# Design review of a minibinder against TusB

The surface covered by this minibinder ran from a helical patch of aromatic and small aliphatic side chains onto neighbouring strands and loops, where nonpolar residues sat among hydrogen-bonding groups. It belonged to the protein TusB from Escherichia coli O157:H7. All structures and binding outcomes here were predictions, with no experimental measurements behind them.

Target sequence: MLHTLHRSPWLTDFAALLRLLSEGDELLLLQDGVTAAVDGNRYLESLRNAPIKVYALNEDLIARGLTGQISNDIIPIDYTDFVRLTVKHSGQMAW

Starting binder sequence: MEDVKKFLKFLKRKEGSPLTEEDLKKWRKFMKKVKKEKEDLARRANNPGLSKKERKKVKKELDEFMRAYYQVYTLYARLVMRRMAQ

Folding the sequences together gives this model.
């Protein structure tokens, strides 16, 4: 399952997101959801302990001026990587 | 690309209304249609035999398609979350 976070983590049911993450799932941060990638926030620790990789769309990071503030645990990606993620997984879930 | 732009117009008309079960069926049909185009673009972008010029052209085409797809996906996600909140 590819999970996509579209809103800042404090505006979504982040606990429900964490409960639904399974091994083999991946999380892509989009739009305001890329704020979850900012180094030093409390939501990163929960994501770091999850059994999944976390990506952030670089275009959304650039638009928000966040590119220099991102945790090393988050993988910035472009549209090429984005399309590969959508093809890799049979389903998507938006948060 | 034409399917993506058409579906975006459809979703924009739905911003004032709840999504119906028929709308969800249309979404699933749309996703099946664009999956083949996404697979083709991903395959072409990963072709190691492309020249620098060819890679740039494929990248431009991929970015244009994915920007349009992204608009559709984010709008659909918003409408689904609104429907679930009701």
């Amino acid at each position: 399952m590819l999970h996509t976070l579209h809103r800042s983590p404090w505006l979504t049911d982040f606990a429900a997101l964490l409960r639904l993450l399974s091994e083999g799932d991946e999380l892509l941060l989009l739009q305001d959801g890329v704020t979850a990638a900012v180094d030093g926030n409390r939501y990163l620790e929960s994501l770091r302990n999850a059994p999944i990789k976390v990506y952030a769309l670089n275009e959304d990071l650039i638009a928000r001026g966040l590119t220099g503030q991102i945790s090393n645990d988050i993988i910035p990606i472009d549209y090429t990587d984005f399309v590969r993620l959508t093809v890799k997984h049979s389903g998507q879930m938006a948060w | 690309m034409e399917d993506v732009k058409k579906f975006l117009k459809f979703l924009k008309r739905k911003e004032g209304s709840p999504l119906t079960e028929e709308d969800l069926k249309k979404w699933r049909k749309f996703m099946k249609k664009v999956k083949k185009e996404k697979e083709d673009l991903a395959r072409r972008a990963n072709n190691p035999g492309l020249s620098k010029k060819e890679r740039k052209k494929v990248k431009k085409e991929l970015d244009e398609f994915m920007r349009a797809y992204y608009q559709v996906y984010t709008l659909y996600a918003r409408l689904v979350m609104r429907r679930m909140a009701q």

Binder helix 3 lay across the site, from target Y79 and T80 at one end to H6 and W95 at the other, while binder helix 2 met target V83, T86 and V87. Each candidate made one change to the template, meaning the best design up to that point, and was compared with it.

## R67I

Binder R67, on helix 3, rested against target Y79. With isoleucine in its place, the predicted affinity moved downward, and the template was kept.

I67 still touched target Y79, but binder Y70 lost its contact with that ring, binder Y69 its hydrogen bond to target Q92, and binder A77 its contact with target H6. The branched side chain may have shifted how the helix sat.

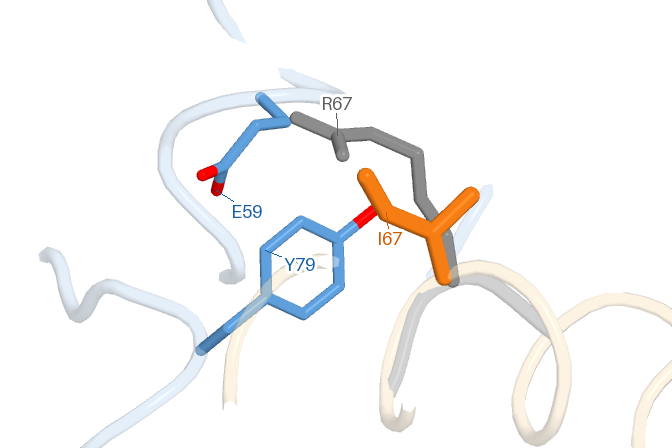
R67I with target E59 and Y79, showing the old side chain in gray, the new one in orange and target residues in blue. Only one of the repeated predictions is pictured each time, with dashes for its possible hydrogen bonds; the text goes by what most predictions agree on, which may be fewer bonds.

## M66A

Binder M66, on helix 3, lay against target Y79, F82 and V83. The M66A variant looked like a far better binder in the predictions and became the template.

A66 touched target Y79, T80 and V83. Around it, binder F65 reached target V83, and binder Y69 and Y73 reached target F82, although binder K59 lost its polar links to target D78 and T80. Methionine had probably crowded this patch, whereas alanine, small and well suited to a helix, let the surrounding rings settle onto it.

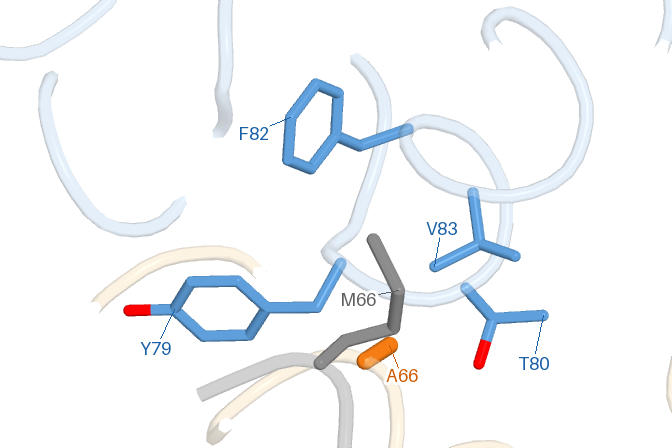
M66A with target Y79, T80, F82 and V83.

## M81K

Near the end of helix 3, binder M81 contacted target H6, R7, A94 and W95. The predicted call on lysine here was no real effect on binding, so methionine stayed.

K81 kept the contact with target W95 and formed a hydrogen bond to the backbone of target A94. That bond may have offset the packing it gave up.

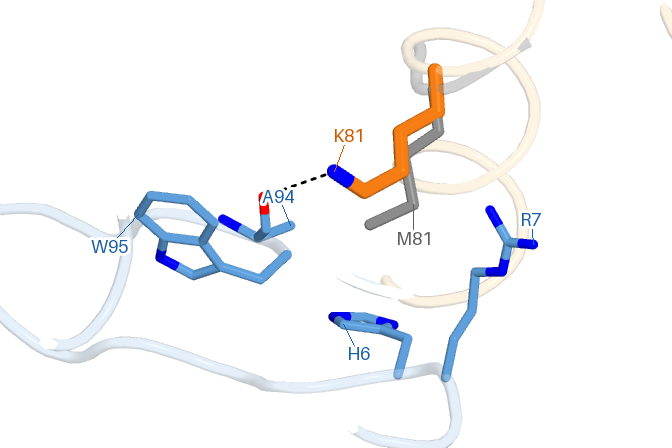
M81K with target H6, R7, A94 and W95.

## F65V

Binder F65, on helix 3, leaned on target V83. Under F65V, the computed affinity fell sharply, and the change was dropped.

V65 made no lasting target contact. Binder A66 also left target V83, and the contacts of binder helix 2 rearranged. Valine was probably too short to reach the target, and its weaker preference for helices may have added to the cost.

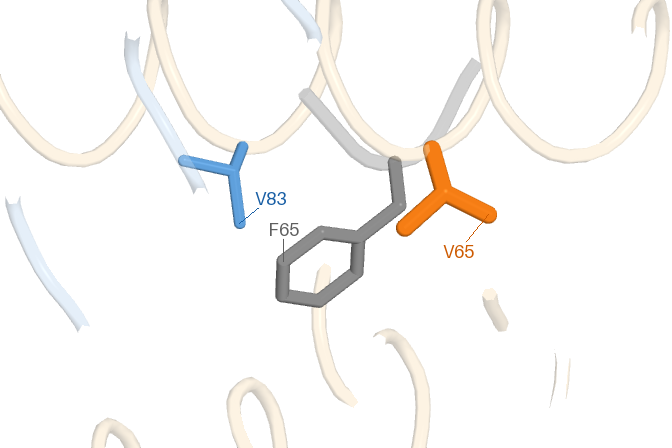
F65V with target V83.

## Y73L

Binder Y73, on helix 3, hydrogen-bonded to target T4 and lay against target T4, H6, F82 and Q92. As modelled, the Y73L variant looked like a far worse binder than the template and was set aside.

L73 retained only the contact with target F82. Leucine apparently could serve the nonpolar side of this site, but lacked the broad ring and hydroxyl needed to extend onto the polar strand residues.

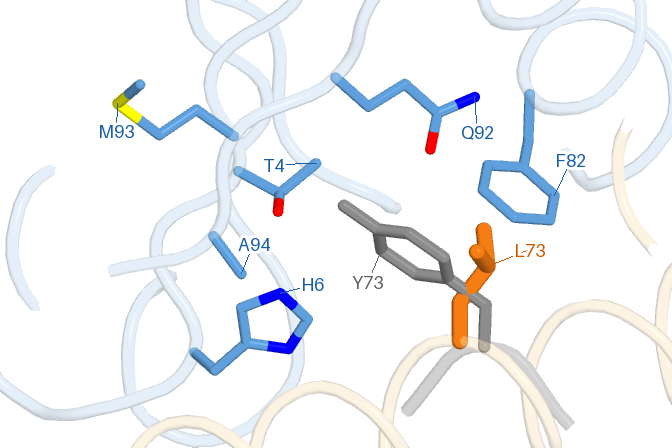
Y73L with target T4, H6, F82, Q92, M93 and A94.

## M31Q

Binder M31, on helix 2, only grazed target Q92. The prediction for M31Q was essentially unchanged binding, and the template stood.

Q31 brushed the same residue just as lightly. The position was probably too peripheral for its polarity to matter much.

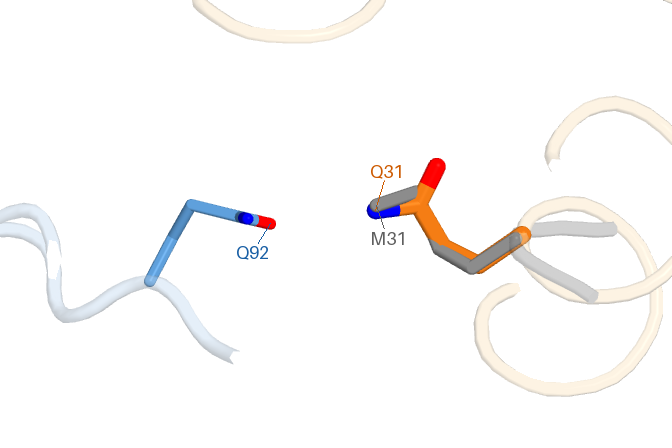
M31Q with target Q92.

## Y69F

Binder Y69, on helix 3, touched target F82 and hydrogen-bonded to target Q92. Under Y69F, the predicted affinity moved slightly upward, and this candidate became the template.

F69 gave up the hydrogen bond and lay against target F82, V83 and T86. Among other shifts, binder R67 gained a salt bridge to target E59, while binder F65 lost contact with target V83. The tyrosine hydroxyl may have contributed too little to repay its removal from water, though so small a gain was hard to assign.

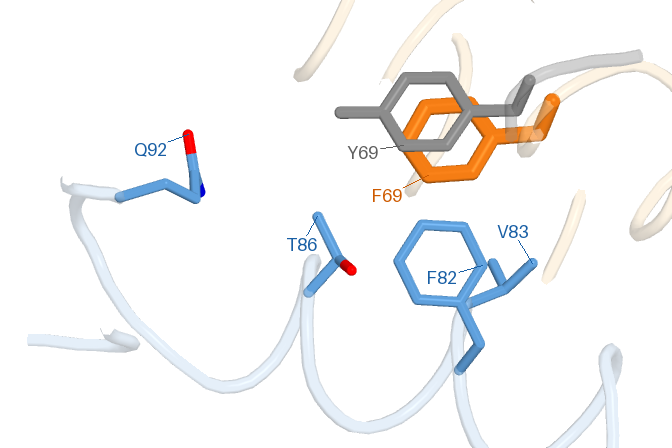
Y69F with target F82, V83, T86 and Q92.

## K38F

Binder K38, on helix 2, lay along target V83 and R84. The K38F variant looked like a better binder by prediction and was carried forward as the template.

F38 covered target T80, V83, R84 and V87. A nonpolar side chain probably suited this valine-bearing face, and it also removed a positive charge beside target R84. Farther away, binder Y73 switched its hydrogen bond from target T4 to Q92 and lost contact with target H6.

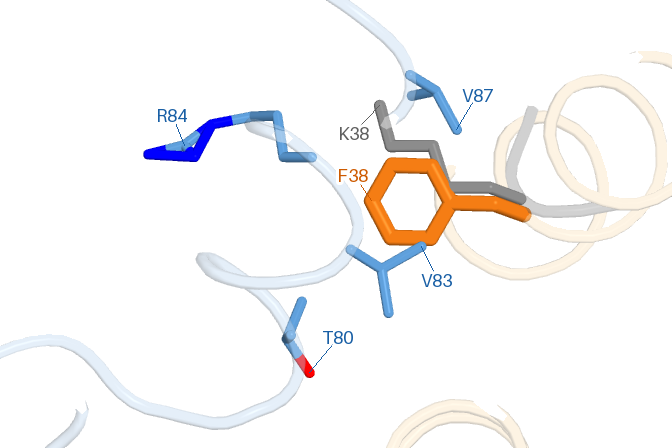
K38F with target T80, V83, R84 and V87.

## M81I

In this template, binder M81 touched target H6, A94 and W95. The computed call on M81I was that it did little to binding, and it was not adopted.

I81 met the same target residues. Together with the lysine result, this suggested that the position was tolerant of both shape and charge.

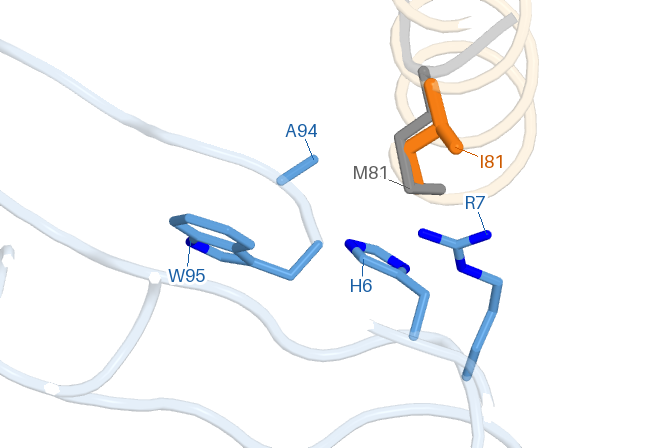
M81I with target H6, R7, A94 and W95.

## A77Y

Binder A77, on helix 3, sat against target H6. Under A77Y, the expected affinity held about level, so alanine remained.

Y77 kept target H6, added contacts with target Q92 and A94, and hydrogen-bonded to that glutamine. There was evidently room for a ring, but the contacts did not explain why it brought no gain.

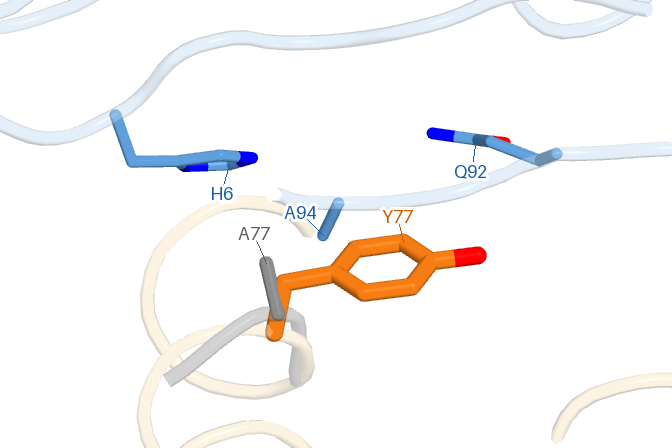
A77Y with target H6, Q92 and A94.

## A77S

This candidate put serine in place of binder A77, beside target H6. The variant looked neither better nor worse than the template in predicted binding and was not taken forward.

S77 touched target H6 and hydrogen-bonded to target Q92, while binder F38 lost target V87. The new bond may simply have replaced one that the hydroxyl would otherwise make with water.

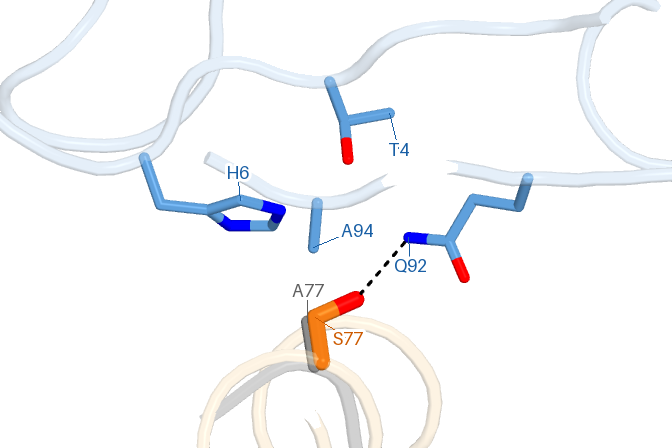
A77S with target T4, H6, Q92 and A94.

## A77L

Binder A77, still in contact with target H6, was changed to leucine. The predicted call was reduced binding, and the template kept alanine.

L77 touched target T4 and H6, but binder Y73 lost both its packing and its hydrogen bond with target Q92. Size alone was an unlikely cause, since tyrosine had been tolerated. Leucine may have disturbed the pairing with target Q92 while, unlike tyrosine or serine, offering no hydrogen bond of its own.

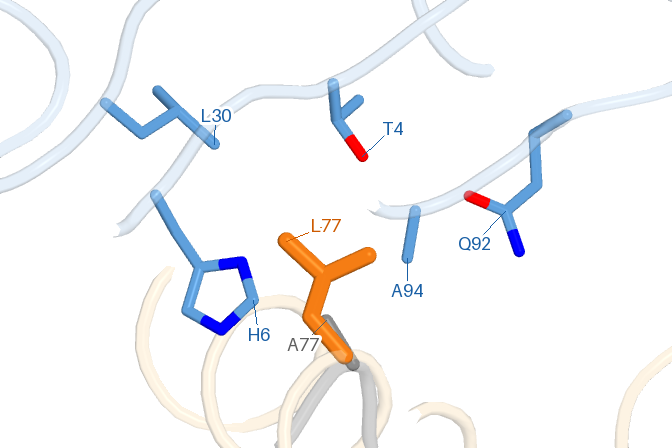
A77L with target T4, H6, L30, Q92 and A94.

## E64D

Binder E64, on helix 3, had no persistent contact with the target. Under E64D, the modelled affinity hardly moved, and the template was retained.

D64 also stayed clear of the target, though binder F69 lost contact with target V83. Keeping the same charge outside the interface probably changed little that mattered.

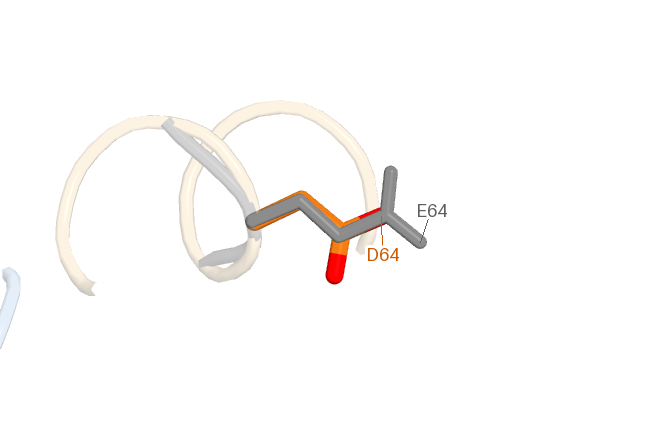
E64D, with no target residue near enough to be drawn.

## F69T

Binder F69 lay against target F82, V83 and T86. In the predictions, the F69T variant looked about as good a binder as the template, which kept phenylalanine.

T69 touched only target V83, and binder M31 lost target T86. The reduced packing did not account for the level result. It did suggest that the slight gain from Y69F owed more to removing tyrosine than to any need for a phenyl ring.

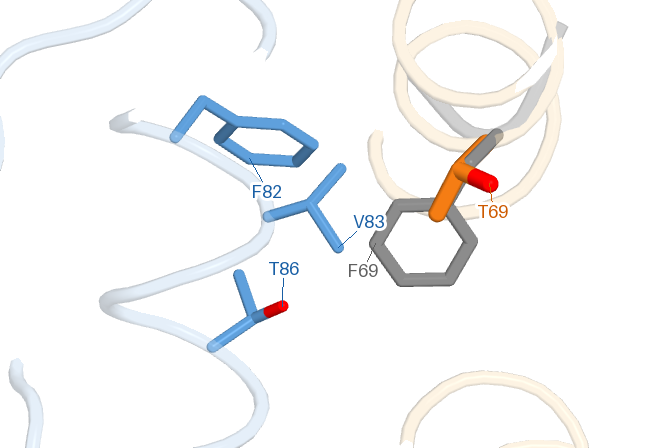
F69T with target F82, V83 and T86.

## F38L

Binder F38 spanned target T80, V83, R84 and V87. The predicted call on F38L was no appreciable difference in binding, and the template was left as it stood.

L38 contacted just target V83 and R84. The earlier benefit at this position therefore probably came from replacing lysine with a nonpolar residue, more than from the ring's wider reach.

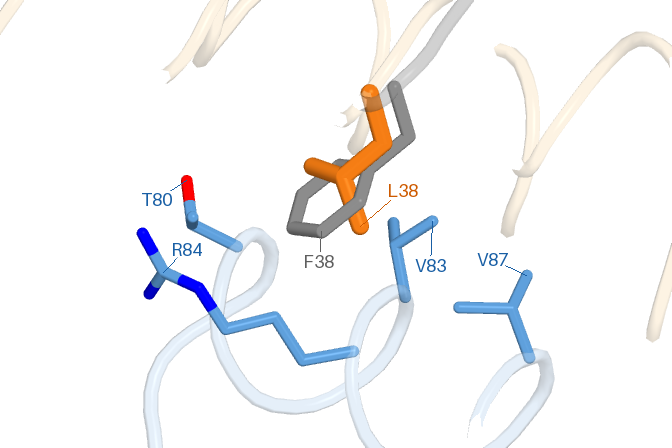
F38L with target T80, V83, R84 and V87.

## The design with K38F, M66A and Y69F

The best design overall carried K38F, M66A and Y69F. It was predicted to bind far better than the starting design, and its interface was modelled with confidence.

Final binder sequence: MEDVKKFLKFLKRKEGSPLTEEDLKKWRKFMKKVKKEFEDLARRANNPGLSKKERKKVKKELDEFARAFYQVYTLYARLVMRRMAQ

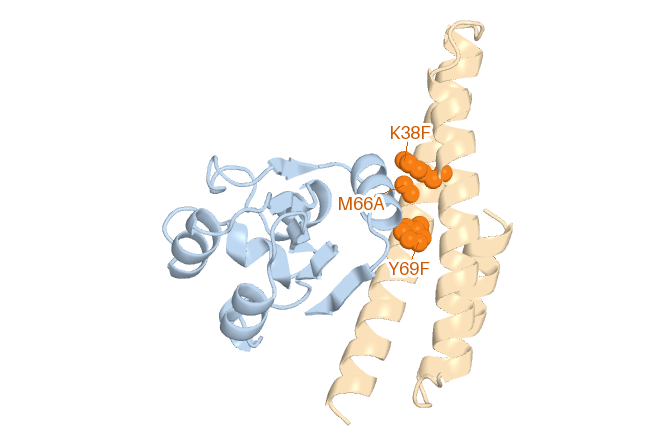
The whole final complex, with the target in pale blue, the binder in pale orange and the side chains that differ from the start as orange spheres.

## What the predictions favored against TusB

Binder helix 3 carried most of the interface. The predictions favored a small residue at binder position 66, facing target Y79, and tyrosine at position 73, where it could pack against target F82 and hydrogen-bond to target T4 or Q92. Binder Y70 lay against target L57, Y79 and F82 and hydrogen-bonded to target D60, but was never varied. On binder helix 2, position 38 did best with a nonpolar side chain, phenylalanine or leucine, against target V83 and R84.

At binder position 69, phenylalanine was slightly preferred to tyrosine, and threonine did about as well as phenylalanine. Binder positions 31, 64 and 81 tolerated the changes tried, and position 77 accepted alanine, serine or tyrosine.

The predictions argued against methionine at binder position 66, lysine at 38, isoleucine at 67, leucine at 73 or 77, and valine at 65. Phenylalanine remained the safer choice at 65, although it no longer made steady target contact in the final design and was not retested there.